Researcher: The antibody covers a largely helical surface, with adjoining loops and a strand, on a bacterial thiamine-binding protein domain-containing protein.

Target: MAIAEFTVIPAVPEDEIYEIVDEAIKVVIDSGLKYEVSANSTTIEGDLDTLLEVIKKAHIVARDKGSGRVFTVIKIDDKKNGVTIEEKVKKYRK

Starting antibody, numbered sequentially along each chain: VH: QVQLQQSAAELARPGASVKMSCKASGYDFYRSVMHWIKQRPGQGLEWIGYIIAVLGSIEYNQKFRDKTTLTADKSSSTAYMQLSSLTSEDSAVYYCARLGFMTQGFAYWGQGTLVTVSA VL: QAVVTQESALTTSPGETVTLTCRSSTGAVTTSDFANWVQEKPDHLFTGLIGGTTKRVPGVPARFSGSLIGDKAALTITGAQTEDEAIYFCALNPYYHRVFGGGTKLTVL

A model of the two together, with the target as the first chain:
């Protein structure tokens, strides 16, 4: 069990950005993975291979539905005995 | 516990419409995907489509695009499927189903809603 | 739209290893297709077995395993049992859509 955080930055005009980002989030939700959307990123929880396949699919969707170019930033937290979103953030939530 | 409770069996005439429900509990329905699946008697499974309530996003199998309407109600955690212009081809059991977080398998199934279309 | 093809029927014996396959009309099945396996027993009893190509749903016996073999997704039952007699469906997710195969009727004699 690992966590990945990712941000897609499609090379599209300003007024198209949220539409393309929503297509990437749709890939995440379609996958069935546990996820959280923040202002600057989306965090997903699962086994590392699944996280990477879902992010790859989201990247491709954002590239192809956008202009054909996208920057994607990925951060991975991978702990031998597992890590969850709740474990990391529970004490900071109201 | 995740539970999917579907509405009762429907008996309808050709040309009518039916609307069935799938009430979800034990998880965040609004931010999850809900799948709909058809099985005719003695036949295999057909994926109808899904709805993601938080995005207002609906995906249909092309075969069902003009036959079905998927909706969701956040406050009752209920997904709905309407079948229009019924024919005998629509006589089937209809399931709602959800993926499991850990495996992305169809881990949770409703009990099914039987639709019978008869003249 | 993609067509997913499965063996229509297979016969095995208790204790034998049997492999069911799932092929896509659009090309090789990969991990990006997130192959899914579902078991149907009499009276519409559906059980999710495998998701994400290889991941066993909690509570599913360890004799069930998922993999990719060549261009196909595969469900392997190692040491088949008489209660494994059922219809097995695969589904692929190449984009936002799911496509079910026609199902394989497994007979255990």
């Amino acid at each position: 069990m690992a966590i990945a955080e990712f941000t897609v930055i499609p090379a599209v005009p300003e007024d198209e950005i949220y539409e393309i980002v929503d297509e990437a989030i749709k890939v995440v939700i379609d996958s069935g993975l546990k996820y959280e959307v923040s202002a600057n990123s989306t965090t997903i929880e699962g086994d590392l291979d699944t996280l990477l396949e879902v992010i790859k699919k989201a990247h491709i969707v954002a590239r192809d539905k956008g202009s054909g170019r996208v920057f994607t930033v990925i951060k991975i937290d991978d702990k031998k005995n597992g890590v969850t979103i709740e474990e990391k953030v529970k004490k900071y939530r109201k | 516990q995740v539970q999917l409770q579907q509405s009762a069996a429907e008996l309808a005439r050709p040309g009518a419409s039916v609307k069935m429900s799938c009430k979800a509990s034990g998880y965040d329905f609004y931010r999850s995907v809900m799948h709909w699946i058809k099985q005719r008697p003695g036949q295999g499974l057909e994926w109808i489509g899904y709805i993601i309530a938080v995005l207002g996003s609906i995906e249909y199998n092309q075969k069902f695009r003009d036959k079905t309407t998927l909706t969701a109600d956040k406050s009752s955690s209920t997904a709905y499927m309407q079948l229009s212009s019924l024919t005998s081809e629509d006589s089937a059991v209809y399931y709602c189903a959800r993926l499991g977080f850990m495996t992305q398998g169809f881990a949770y199934w409703g009990q099914g809603t039987l639709v019978t279309v008869s003249a | 739209q993609a067509v997913v093809t499965q063996e229509s029927a297979l016969t095995t014996s208790p204790g034998e290893t049997v492999t069911l396959t799932c092929r896509s009309s659009t090309g090789a099945v990969t991990t990006s297709d997130f192959a899914n396996w579902v078991q149907e027993k009499p009276d519409h009893l559906f059980t999710g077995l495998i998701g994400g190509t290889t991941k066993r749903v909690p509570g599913v016996p360890a004799r069930f395993s998922g993999s990719l073999i060549g261009d196909k997704a595969a469900l392997t039952i190692t040491g088949a049992q008489t209660e494994d007699e059922a219809i097995y469906f695969c589904a692929l997710n190449p984009y936002y859509h799911r496509v079910f195969g026609g199902g394989t009727k497994l007979t255990v004699l």

Modeller: That surface mixes charged target residues, such as K26, D30 and E53, with nonpolar I29 and V54. The structures and effects discussed here are a structural model's predictions, plausible but untested by experiment.

Researcher: What does heavy-chain V33L + light-chain S32N do?

Modeller: Predicted binding is much weaker, so the starting design stays the parent. In the first heavy-chain loop, leucine presses on target I29 and D30, which valine only grazed, perhaps crowding them. Asparagine loses serine's hydrogen bond to target E53.

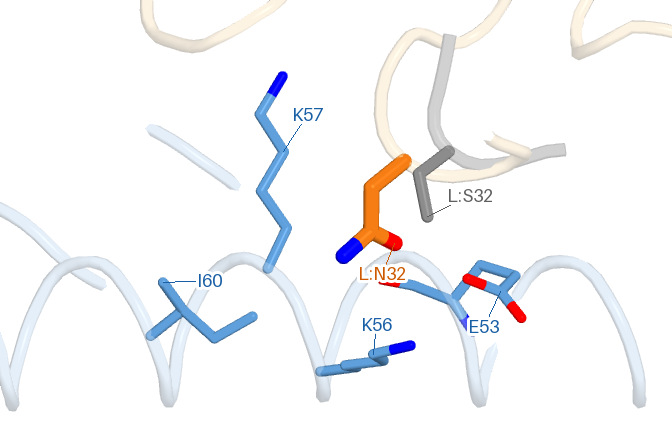
Light-chain S32N near target E53, K57 and I60, with the old side chain gray, the new one orange and target residues blue. Here and below, any dashes link polar atoms that lie close in one sampled model; the description keeps to bonds found in a majority of the models.

Researcher: And heavy-chain Y50L + light-chain R98K?

Modeller: The calculation disfavors it. Leucine gives up tyrosine's packing on target D30. Lysine keeps the salt bridge to D30 but loses the hydrogen bond to its backbone, plausibly because arginine's broader head offers more donors.

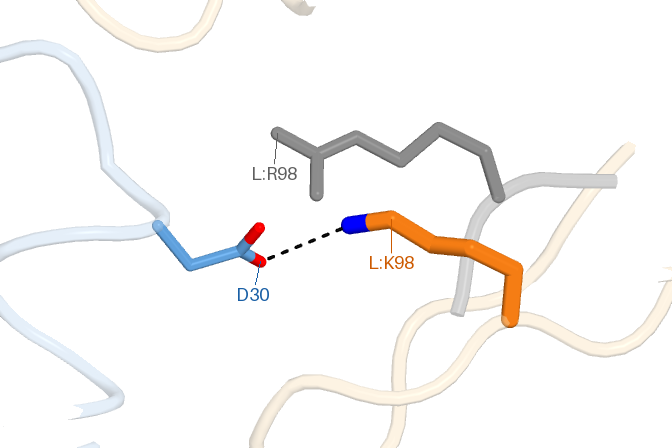
Light-chain R98K beside target D30.

Researcher: What about heavy-chain L99Y + M102W + Q104T with light-chain N93H?

Modeller: They are predicted to diminish binding sharply. In the third heavy-chain loop, tyrosine shifts from target G32 to D30, tryptophan trades target M1 for S31, T50 and E53, and threonine makes no lasting contact. Histidine loses a backbone hydrogen bond to target K57. The new contacts evidently don't compensate.

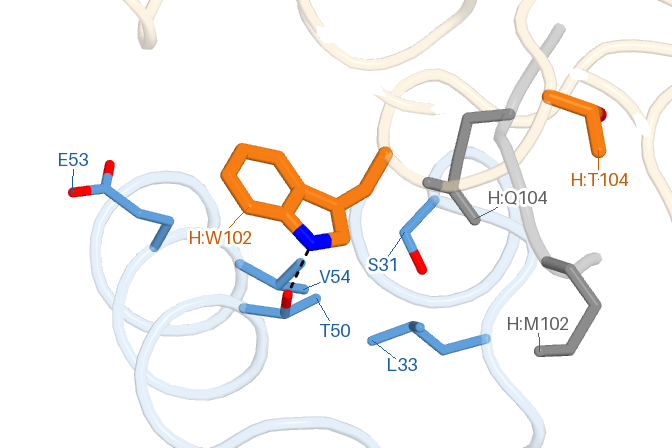
Heavy-chain M102W + Q104T near target S31, T50 and E53, with the old binder overlaid on the new pose.

Researcher: How does heavy-chain L55M + S57K with light-chain F34L + Y95F fare?

Modeller: It is strongly disfavored by the calculation. Methionine reaches further, to target D22 and I25, but lysine puts a positive charge by target K26. The light-chain replacements lose packing on target E53, V54, V61 and K65, which may outweigh methionine's reach.

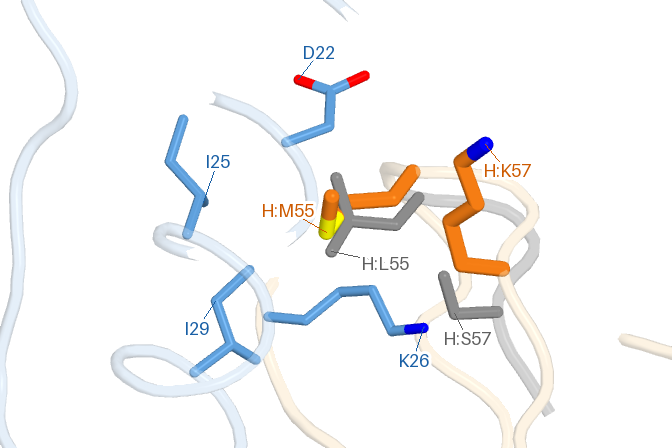
Heavy-chain L55M + S57K near target D22, I25, K26 and I29.

Researcher: Next, heavy-chain S57L + F101T?

Modeller: Predicted binding is far weaker. Leucine meets target K26 as serine did, while neighboring heavy-chain L55 loses that contact. Threonine seems too short to reproduce phenylalanine's packing on target K34.

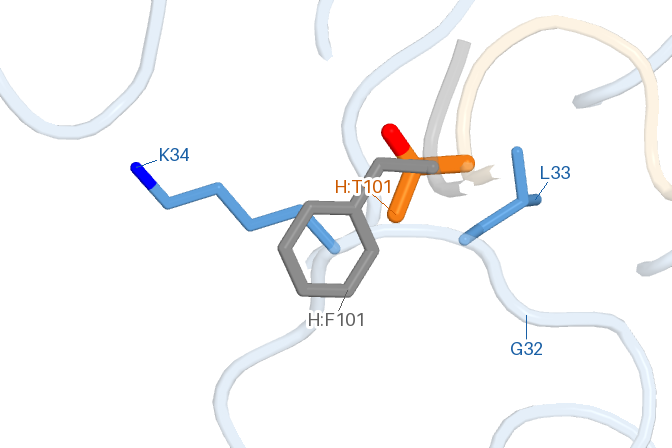
Heavy-chain F101T near target G32, L33 and K34.

Researcher: And heavy-chain V54T + L99Q with light-chain Y95W + Y96F?

Modeller: This set is predicted to diminish binding. Threonine makes no lasting contact, while glutamine hydrogen-bonds to the target backbone at I29 and D30. Both light-chain rings still pack, but phenylalanine lacks tyrosine's hydroxyl and its hydrogen bonds to target E23. Contacts with target E53 also thin out.

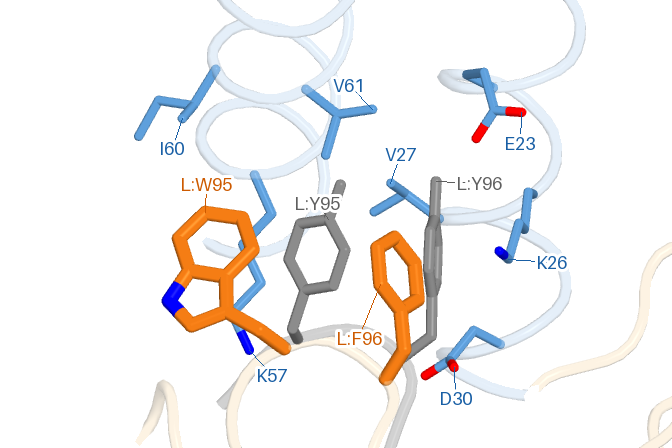
Light-chain Y95W + Y96F near target E23, K26, D30 and V61.

Researcher: What happens with light-chain S32I + N93V?

Modeller: Predicted binding is stronger, and this becomes the parent. Isoleucine trades the hydrogen bond to target E53 for packing on K56, whose long hydrocarbon stem suits a nonpolar neighbor. Valine keeps the backbone bond to target K57 and drops the bond to D30, which heavy-chain H35 now supplies. Heavy-chain F101 and M102 also resettle against the target's helices, so the credit can't be divided.

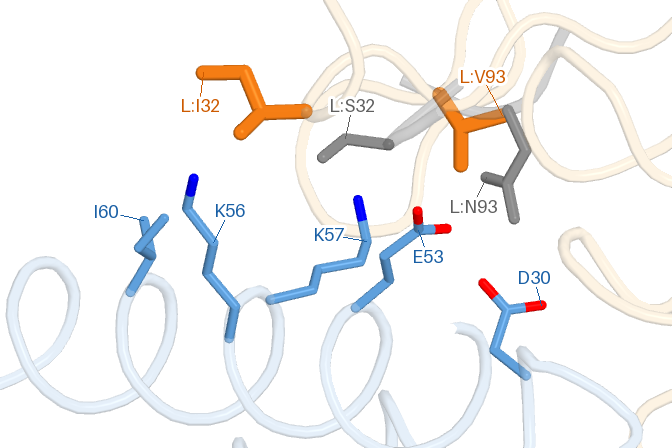
Light-chain S32I + N93V near target D30, E53, K56 and K57.

Researcher: From there, heavy-chain R31I + V33S + S57P + Q104R?

Modeller: The calculation disfavors it heavily and finds no reliable binding arrangement. In the parent, heavy-chain R31 packs and hydrogen-bonds with target Y35, and heavy-chain S57 hydrogen-bonds to target K26. Losing those could matter, though the cause remains uncertain.

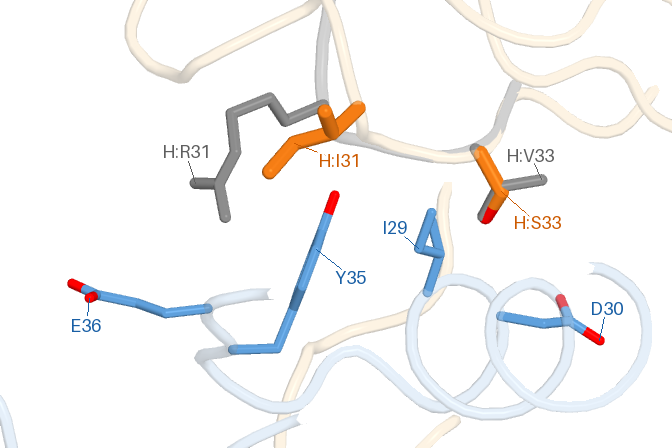
Heavy-chain R31I + V33S, overlaid on the earlier pose, near target I29, D30 and Y35.

Researcher: What about heavy-chain L99V + F101Y?

Modeller: Predicted binding is essentially unchanged, and the parent stays. Valine, like leucine, only brushes target D30. Phenylalanine packed among target V27, D30, S31, V54 and K57, whereas tyrosine lies loosely near G32 and K34. Heavy-chain M102 moves onto target M1 and L33 and bonds to the G32 backbone, perhaps compensating.

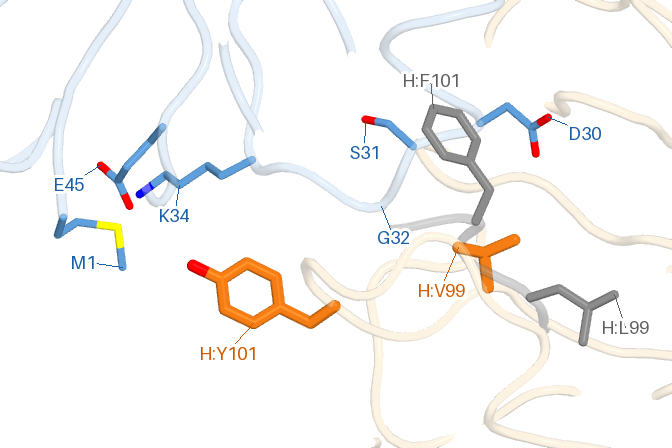
Heavy-chain L99V + F101Y near target D30, G32 and K34, with the old binder overlaid on the new pose.

Researcher: And heavy-chain L55R + G100N + F101Q with light-chain Y96H?

Modeller: This round is predicted to diminish binding greatly, and the antibody shifts. Arginine abandons leucine's nonpolar contact with target I29, asparagine only skims G32, and glutamine leaves the helices for L33 and K34. Histidine still bonds to target E23, but heavy-chain R31 loses target Y35.

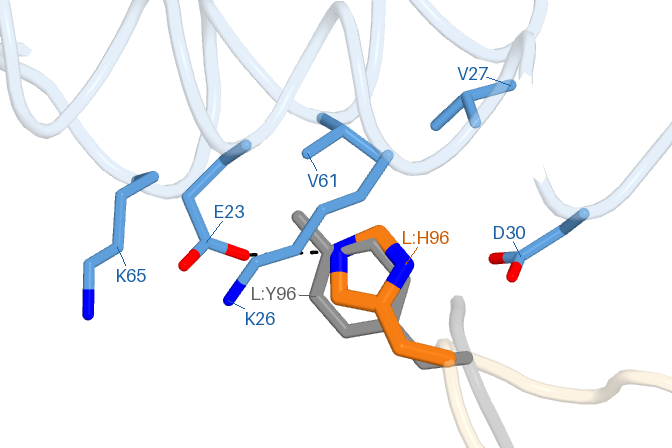
Light-chain Y96H near target E23, K26 and D30.

Researcher: How about heavy-chain S32G + F101L?

Modeller: Predicted binding is much weaker. Glycine grazes target I29 as serine did, though it may loosen the loop. Leucine loses phenylalanine's packing and merely brushes target G32. Tyrosine loses that packing too at little predicted cost, so the loss alone isn't the explanation.

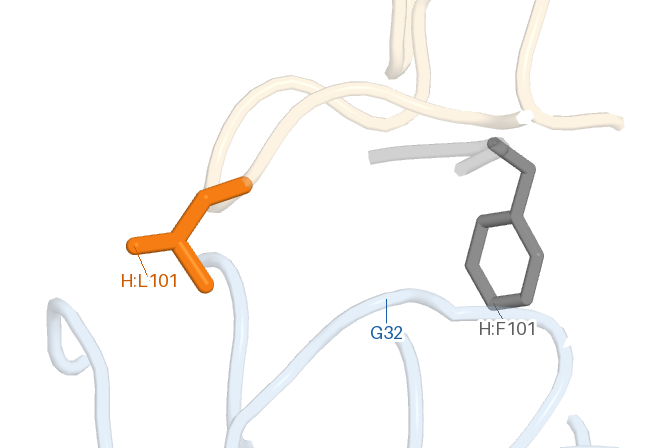
Heavy-chain F101L near target G32, with the old binder overlaid on the new pose.

Researcher: What of heavy-chain L99P + G100E?

Modeller: The pair is strongly disfavored by the calculation. Both positions touch the target only lightly, before and after, but heavy-chain F101 loses its backbone bond to target D30. Proline and the loss of glycine may constrain the loop, and glutamate brings negative charge near that aspartate.

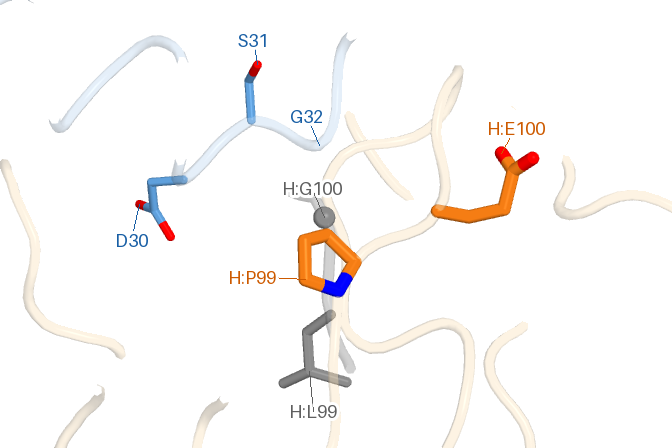
Heavy-chain L99P + G100E near target D30, S31 and G32, with the old binder overlaid on the new pose.

Researcher: And heavy-chain Y50V with light-chain F34L + Y95H + Y96W?

Modeller: Predicted binding is far weaker. Valine falls out of contact, leucine loses packing on target E53 and K57, and histidine gives up tyrosine's hold on V61, D64 and K65. Tryptophan still bonds to target E23. The smaller side chains probably cover this helix poorly.

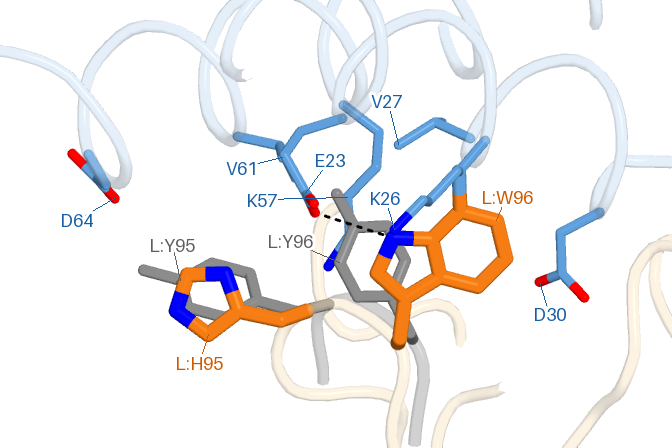
Light-chain Y95H + Y96W near target E23, K57, V61 and D64.

Researcher: What does heavy-chain S57Y + M102L do?

Modeller: It is predicted to diminish binding markedly. Tyrosine packs on target K26 instead of hydrogen-bonding, and heavy-chain E59 loses its salt bridge there. Leucine keeps target T50 and V54 but loses methionine's backbone bond to S31. Either polar loss could contribute.

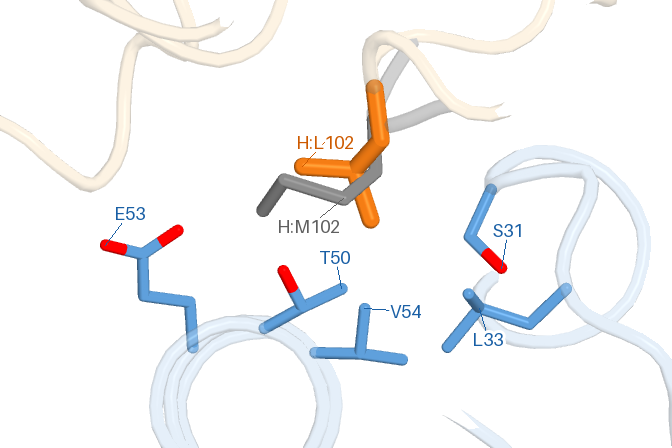
Heavy-chain M102L near target S31, L33, T50 and V54.

Researcher: And heavy-chain V33A + L99V + F101Y with light-chain T54S?

Modeller: This is predicted to boost binding, and becomes the parent. Valine now packs on target D30, while tyrosine and heavy-chain M102 rearrange as before. Since L99V + F101Y alone is neutral in the calculation, the gain seems to need V33A, T54S or both. Alanine may ease the fit by target I29 and D30, and light-chain position 54 makes no lasting contact, so contacts leave the reason open.

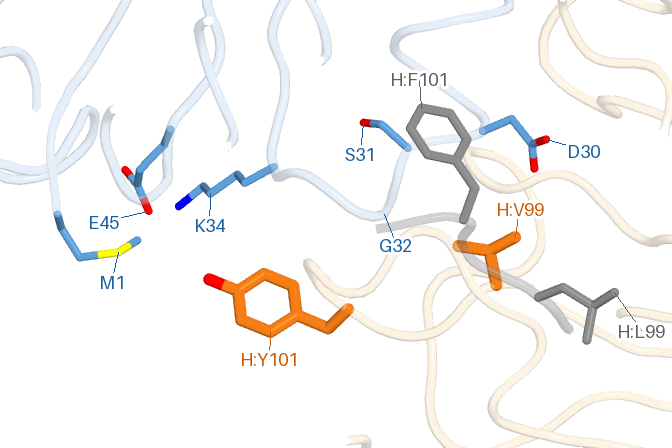
Heavy-chain L99V + F101Y near target M1, D30, G32 and K34, with the old binder overlaid on the new pose.

Researcher: What about heavy-chain M102N + Q104L?

Modeller: Predicted binding holds about level, so the parent stays. Asparagine exchanges packing on target M1 and L33 for hydrogen bonds to D47 and T50. Leucine exchanges a bond to the target's S31 backbone for packing on T50 and V54. The trades appear to cancel.

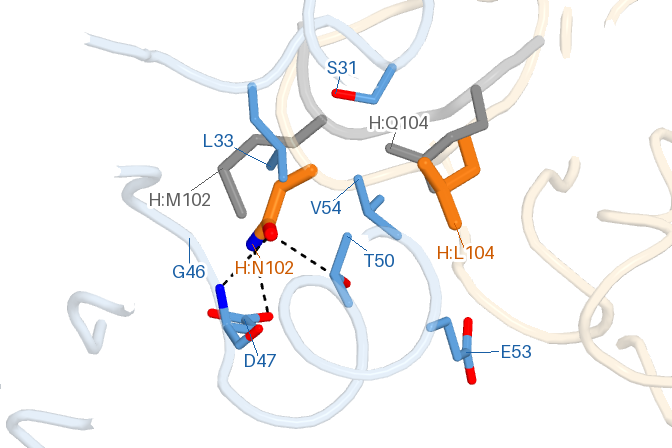
Heavy-chain M102N + Q104L near target S31, D47, T50 and V54.

Researcher: Which design comes out best overall?

Modeller: The one carrying heavy-chain V33A + L99V + F101Y and light-chain S32I + T54S + N93V. Its predicted binding is stronger than the start's, with a confidently modelled interface.

Final design: VH: QVQLQQSAAELARPGASVKMSCKASGYDFYRSAMHWIKQRPGQGLEWIGYIIAVLGSIEYNQKFRDKTTLTADKSSSTAYMQLSSLTSEDSAVYYCARVGYMTQGFAYWGQGTLVTVSA VL: QAVVTQESALTTSPGETVTLTCRSSTGAVTTIDFANWVQEKPDHLFTGLIGGTSKRVPGVPARFSGSLIGDKAALTITGAQTEDEAIYFCALVPYYHRVFGGGTKLTVL

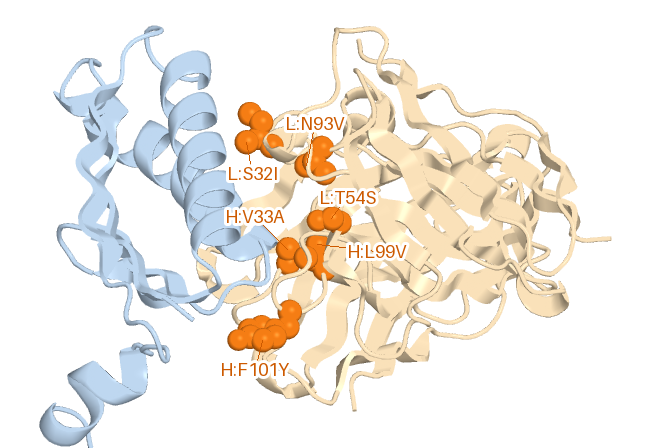
The final complex, with the target pale blue, the binder pale orange and side chains that differ from the start as orange spheres.

Researcher: So what does this target want?

Modeller: The predictions favor polar partners for target D30, from heavy-chain H35 and light-chain R98, and heavy-chain E59 opposite target K26. Heavy-chain R31 holds target Y35, while nonpolar heavy-chain I52 and L55 cover target I29. Along the target helix from E53 to K65, they favor nonpolar light-chain I32 and aromatic F34, Y95 and Y96, with light-chain K55 pairing with target E53.

They also favor small residues at heavy-chain 33 and 57 and an aromatic at 101, while 102 can be nonpolar or polar in the right company. Avoid enlarging heavy-chain G100 or shrinking the light-chain aromatics. These replacements all come in groups, so each single-position preference is an inference.